Target, an oxidoreductase from Bacillales: MKTINDLQTRLSSRFDESDPDQDGNKNTKFADFIIDGRSLYQMLKKHDMVPALGWGSEENQRQMIDYFLLKKQHEYMYSRYPILVCPWCGDEECGFISVRIEREDDFVIWKDFRKEPDNQCIHLGPYYFKWDKYEKAINDTFGTAGIQ

Starting design, a 68-residue minibinder: MSLIEEIAAELVQSYPPKYREGLFKLNVDSVRRKAERRGIDPNDEAAVRALSERHFKNVGPLYIRYNQ

Computed backbone of the complex, before any changes:
């Protein structure tokens, strides 16, 4: 029997109480992915990257939503998308964590997490989400940390 | 041809011919956006070259991996 995962998205911040030198450029806010009650940002905190949704320009936020809703393929990774990105650059051109996203019937699957560009496997998932709840959670990221 | 395009055309030559057109277009678009967003003079050769080199370093391996 396939286990169905829960996905919620909510406002969070890049903070590390052990890092006293954080400045405004390092205090990025974003829409975190909460999978079965656990923060994806916290599970991958050692990589010092932030979820790619919920912050940045309106155009970038809409593009990222279109990627995660499978309305648009990535230009050169196709069914693989940036899910955590550099908190300064905000895109996949600075090193990032990628994930393959596929839809099967009423489910969407996140699988094969990798640290890019070095292609290092990250041992998470796969995660299976019901599409209707997933679609709402992804759409709800728009403007979560503002529009820049 | 703009300085951004000239530098991209120079740097893309280190890639196999089959990837050059695609990588060139991606690089030029990225460098233009980043120069505008960060207030970098698109005619500042050192700054434009640094942006272009970083983009090729990060995106080149991905492009080749997924466009074989």
């Amino acid at each position: 029997m396939k286990t169905i995962n829960d996905l919620q998205t909510r406002l969070s911040s890049r903070f590390d109480e052990s890092d006293p030198d954080q400045d405004g450029n390092k205090n990025t806010k974003f829409a975190d992915f909460i999978i079965d009650g656990r923060s994806l940002y916290q599970m991958l905190k050692k990589h010092d990257m932030v979820p790619a949704l919920g912050w940045g320009s309106e155009e970038n936020q809409r593009q990222m939503i279109d990627y995660f809703l499978l309305k648009k393929q990535h230009e050169y990774m196709y069914s693989r998308y940036p899910i955590l990105v550099c908190p300064w650059c905000g895109d996949e051109e600075c090193g990032f964590i990628s994930v393959r996203i596929e839809r099967e019937d009423d489910f969407v699957i996140w699988k094969d997490f990798r640290k890019e560009p070095d292609n290092q496997c990250i041992h998470l998932g796969p995660y299976y989400f019901k599409w209707d709840k997933y679609e709402k959670a992804i759409n709800d990221t728009f403007g979560t940390a503002g529009i820049q | 041809m703009s300085l951004i395009e000239e530098i991209a055309a120079e740097l893309v030559q280190s890639y196999p011919p089959k990837y050059r057109e695609g990588l060139f277009k991606l690089n030029v678009d990225s460098v233009r956006r980043k120069a505008e967003r960060r207030g970098i003079d698109p005619n500042d050769e050192a700054a434009v070259r640094a942006l272009s080199e970083r983009h090729f370093k990060n995106v080149g391996p991905l492009y080749i991996r997924y466009n074989q």

All structures and binding effects here are computed, and none is measured.

## Step 1: Y66E

Problem: Should we expect Y66E to leave binding intact, or change it?

Solution: Change it, for the worse, the prediction says. Binder Y66, in helix 3, rests against target M77 and R80 and hydrogen-bonds to R80. Glutamate keeps M77 but leaves R80 for a salt bridge with target R100, while binder R65 ends up near the like-charged R80. The new bridge apparently cannot replace the ring's contacts, so Y66 stays.

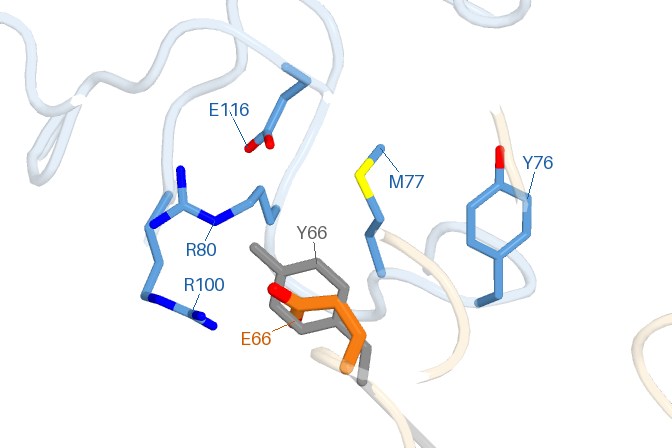
Y66E, with the old side chain gray, the new one orange, and target residues including M77, R80 and R100 blue. In every panel, a dashed line is a polar contact in that particular model; the text goes by what most predictions agree on, which may be fewer bonds.

## Step 2: H55Y

Problem: Any predicted binding penalty from H55Y?

Solution: Yes, a penalty, and the edit is dropped. Both rings at this helix 3 position lie against target E93, so the contacts offer no explanation.

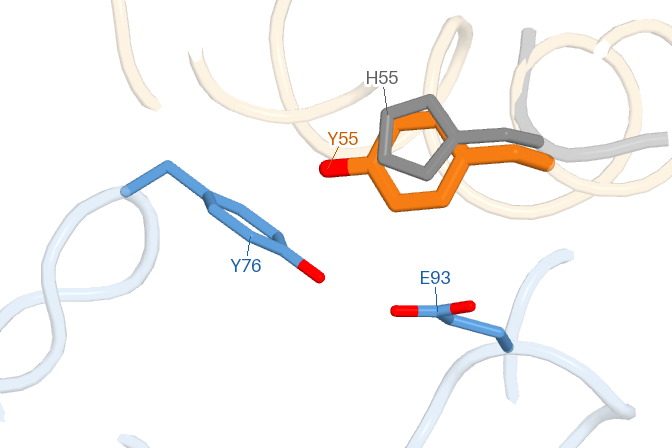
H55Y with target Y76 and E93.

## Step 3: Y66V

Problem: Is the Y66V variant worth synthesizing for tighter binding?

Solution: No, it is predicted to bind far worse. Valine gives up target M77 and R80 and only grazes Y76 and Y78. Binder L62 also loses target E116 and P117. Valine seems too short to span this gap, and Y66 remains.

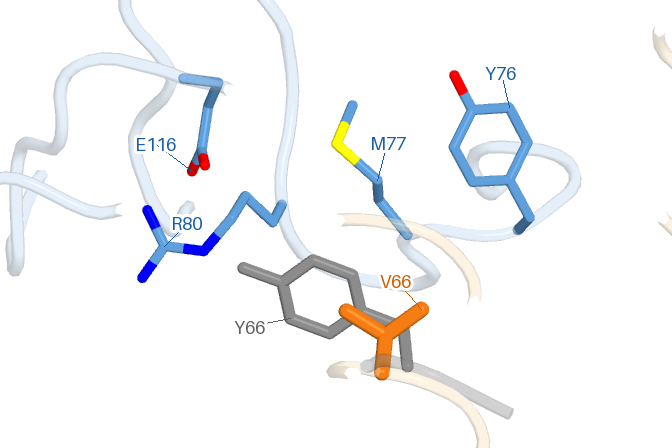
Y66V with target Y76, M77 and R80.

## Step 4: Y66K

Problem: In the model, does the Y66K variant hold onto the target as well as before?

Solution: No, far less well. Lysine reaches target Y76 and M77, but puts a positive charge beside R80, where tyrosine made a hydrogen bond. Binder L62 and N67 lose contacts too. Every replacement breaks the bond to R80, which suggests why tyrosine is preferred and kept.

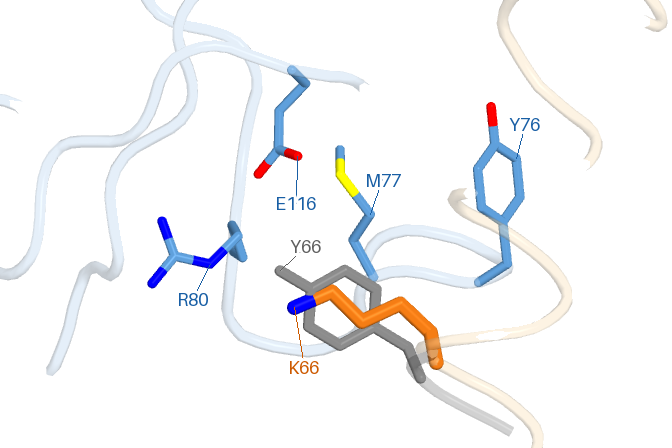
Y66K with target Y76, M77 and R80.

## Step 5: K34Y

Problem: Is K34Y harmful or helpful to the modelled complex?

Solution: Harmful. Binder K34, in helix 2, forms salt bridges with target D91 and E93. Tyrosine touches target C89 and E93 but has no charge to offer this acidic loop, the likely cause. The starting sequence remains the working design.

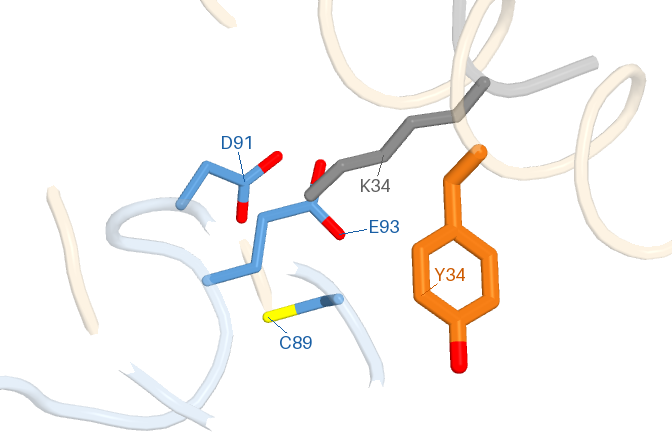
K34Y with target C89, D91 and E93.

## Step 6: S30Y/L62A

Problem: Would S30Y/L62A be expected to alter binding?

Solution: Yes, predicted binding improves, and this becomes the working design. In helix 2, binder S30 only hydrogen-bonds to target E93, whereas tyrosine lies against and bonds to both D91 and E93. In helix 3, alanine surrenders most of leucine's contact with target Y76, F96, E116 and P117.

Binder R54 takes over from R33 and K34 in pairing with E93, and binder N58 gains a bond to the target's G95 backbone. Better coverage of the acidic loop may outweigh the lost packing, but neither edit is tested alone.

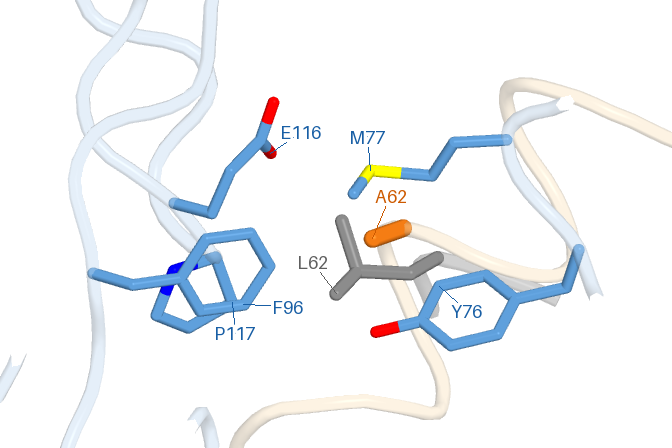
L62A with target Y76, F96, E116 and P117.

## Step 7: N67M

Problem: Does N67M carry a computed binding penalty?

Solution: It does, so N67 stays. This loop residue near the binder's end hydrogen-bonds to target Y78 and the backbone of Y76. Methionine touches both tyrosines but makes neither bond, and binder Y66 loses its bond to target R80. The spot seems to need a polar group.

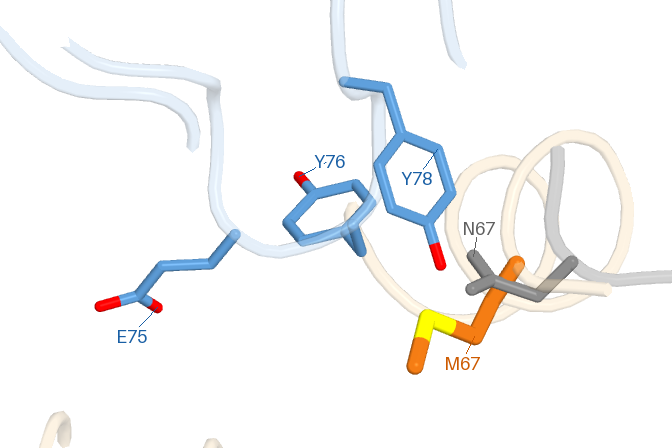
N67M with target Y76 and Y78.

## Step 8: L26S/A35I/N58M

Problem: If the goal is tighter binding, is L26S/A35I/N58M worth making?

Solution: No, it is expected to bind much worse and is discarded. In helix 2, serine loses leucine's hold on target Y76 and just brushes E75, while position 35 has no lasting target contact either way. In helix 3, methionine stays near target E93 and C94 but lacks asparagine's bonds to the E93 and G95 backbone. Lost packing and lost hydrogen bonds could both contribute.

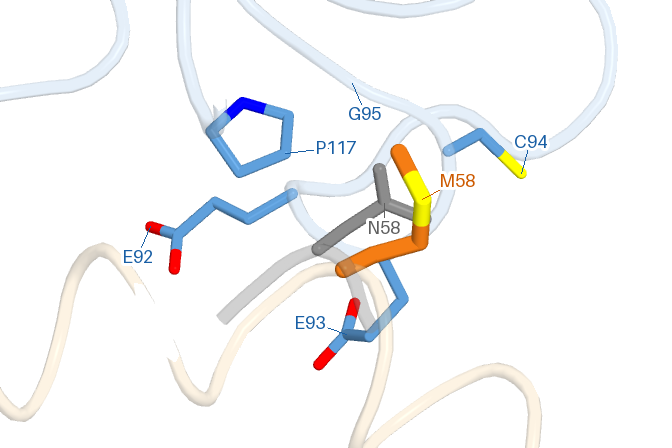
N58M with target E93, C94 and G95.

## Step 9: K34R

Problem: Is the K34R variant predicted to grip the target as well as before?

Solution: Yes, and even better, so it becomes the working design. Arginine keeps the salt bridge to target D91 and also nestles against that residue, though lysine's bond to the target's C89 backbone goes, as does binder Y30's bond to D91. Retaining the charge with a closer fit may account for the gain.

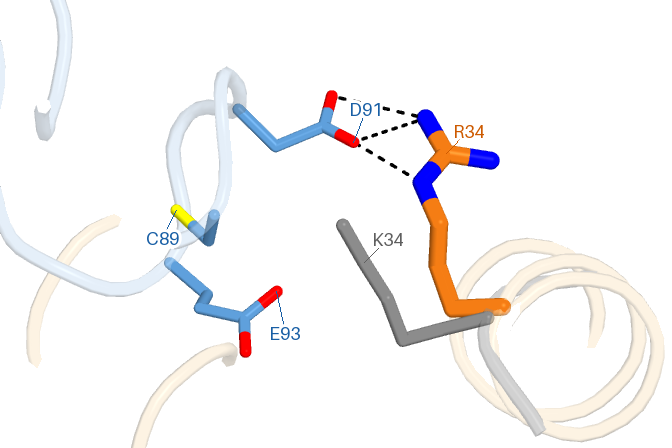
K34R with target C89 and D91.

## Step 10: M1R/R34K/H55Y

Problem: Does M1R/R34K/H55Y help or harm the predicted complex?

Solution: It helps, and all three edits carry forward. Binder position 1 has no stable target contact before or after. The restored K34 touches and pairs with target D91 just as arginine did, and binder Y55 merely skims target Y76 and E93. These contacts do not explain the gain. H55Y alone was unfavorable in step 2, so its effect may depend on context, or the other edits may outweigh it.

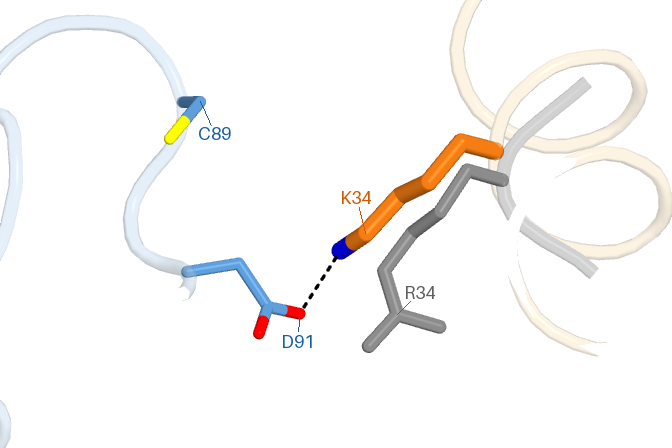
R34K with target C89 and D91.

## Step 11: R38W/K57Y

Problem: Should we expect binding to stay the same with R38W/K57Y?

Solution: No, it is predicted to fall sharply, and the pair is dropped. Binder R38, in helix 2, forms a salt bridge with target E93, which tryptophan exchanges for contact with C89. Position 57, in helix 3, hardly reaches target P117 with either residue. The lost charge pair is a plausible cause, though it is not isolated.

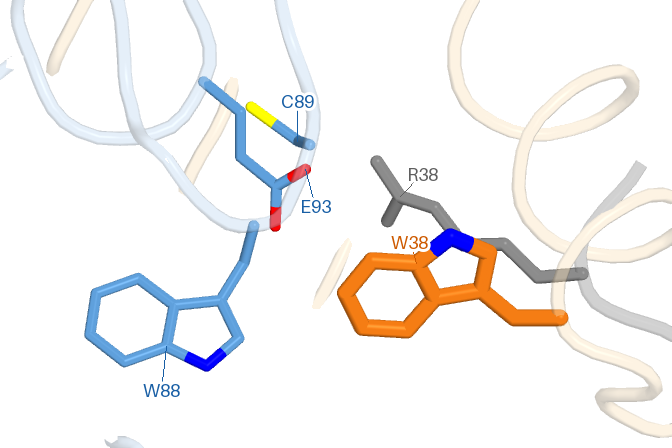
R38W with target C89 and E93.

## Step 12: Y63F

Problem: Any cost to predicted binding from Y63F?

Solution: None, and no bonus either. Both rings sit against target Y76 from helix 3, suggesting that the hydroxyl matters little. The working design keeps Y63.

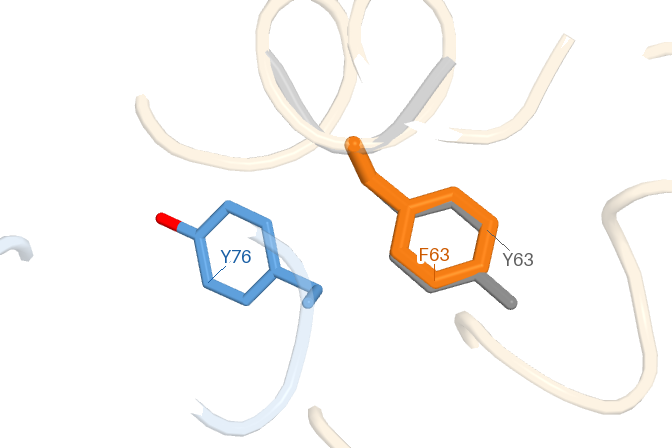
Y63F with target Y76.

## Step 13: R37H/L51D/Y63F

Problem: Is R37H/L51D/Y63F a good candidate to synthesize for tighter binding?

Solution: No, its computed binding is far worse, so it is set aside. Position 37, in helix 2, stays at the fringe near target S57, and F63, neutral alone, still meets target Y76. In helix 3, L51D replaces packing against target E93 with a negative charge beside it. Salt bridges reshuffle, with binder K34 moving from target D91 to E93 and binder R38 losing E93. Repulsion from D51 is a reasonable suspect, but R37H may contribute.

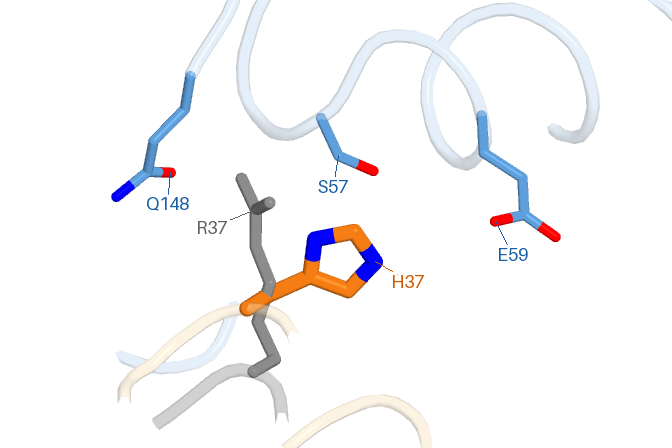
R37H with target S57 and E59.

## Step 14: Y30W/R65E

Problem: Does the modelled Y30W/R65E variant hold on as well as the working design?

Solution: No, much less well, and neither edit is kept. Tryptophan still covers target D91 and E93, but bonds to D91 instead of E93. Binder R65, in helix 3, pairs with target E116 and hydrogen-bonds to N119 and the P117 backbone. Glutamate trades these bonds for a salt bridge to target R114. Breaking that network may be the larger cost, although the edits are not separated.

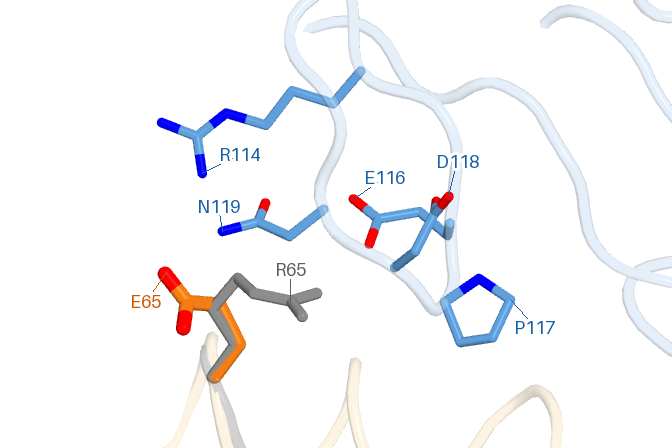
R65E with target R114, E116, P117 and N119.

## Step 15: L26F/K57E

Problem: Is L26F/K57E expected to be harmful or helpful?

Solution: Very harmful in the prediction, so it is discarded. Binder L26 leans on target Y76, whereas phenylalanine contacts E75 instead. Position 57 remains marginal to target P117, but its charge reverses, which could matter on a largely acidic surface. Either change could be responsible.

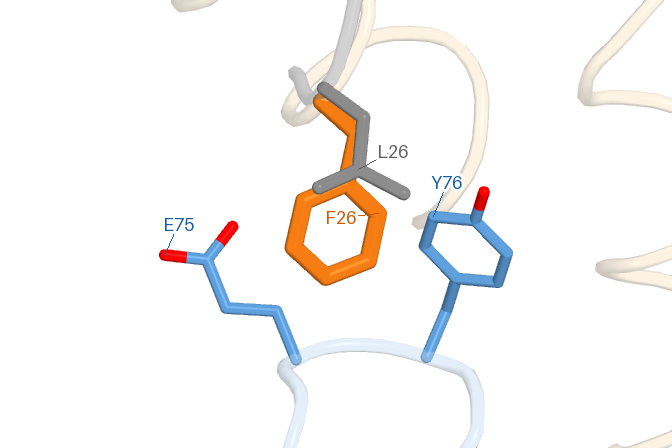
L26F with target E75 and Y76.

## Step 16: K34L

Problem: Should we expect K34L to preserve binding or shift it?

Solution: Shift it, greatly for the worse, by prediction, so K34 stays. Leucine loses both the salt bridge and the packing with target D91, and scarcely reaches E93. As with K34Y, removing the positive charge appears costly.

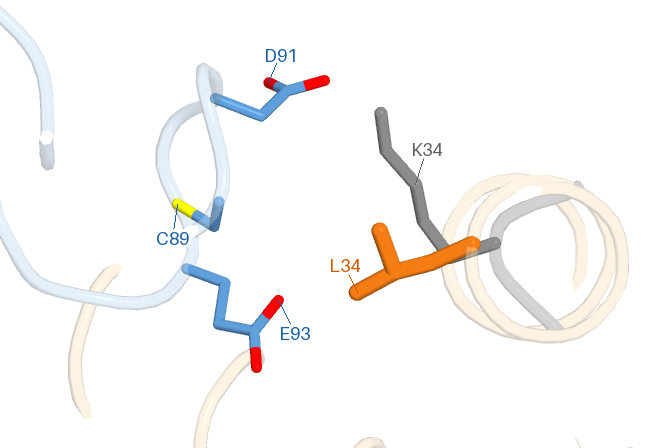
K34L with target D91 and E93.

## What the target wants

The best design comes from step 10. It carries M1R/S30Y/H55Y/L62A, has a confidently modelled interface, and is predicted to bind far better than the start.

Final design: RSLIEEIAAELVQSYPPKYREGLFKLNVDYVRRKAERRGIDPNDEAAVRALSERYFKNVGPAYIRYNQ

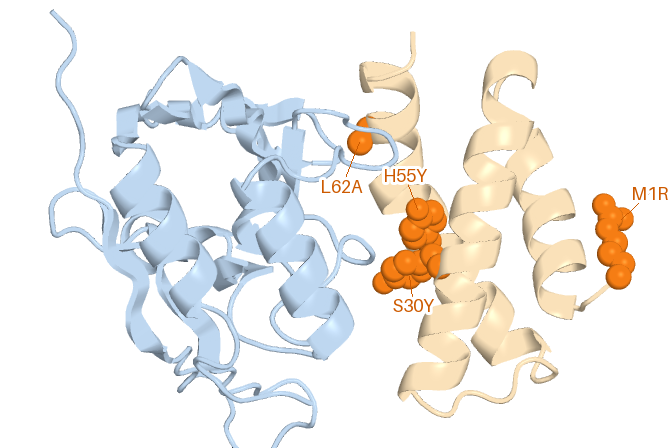
The final complex, with the target pale blue, the binder pale orange, and side chains that differ from the start as orange spheres.

Around the target's acidic D91 and E93, the predictions favor lysine or arginine at binder position 34, supported by R38 and R54. Binder Y30 and L51 add packing, and N58 supplies hydrogen bonds to the loop's backbone.

Around target Y76, they favor nonpolar contact from binder L26, V59 and an aromatic ring at 63, either tyrosine or phenylalanine. Near the binder's end, they favor tyrosine at 66 against target M77 and R80, asparagine at 67 bonding to target Y76 and Y78, and arginine at 65 facing target E116.

The clearest things to avoid, judging by single edits, are an uncharged residue at 34, a small or charged one at 66, and loss of the polar group at 67. Combined edits also warn, less firmly, against acidic residues at 51 or 65 and against replacing L26, R38 or N58.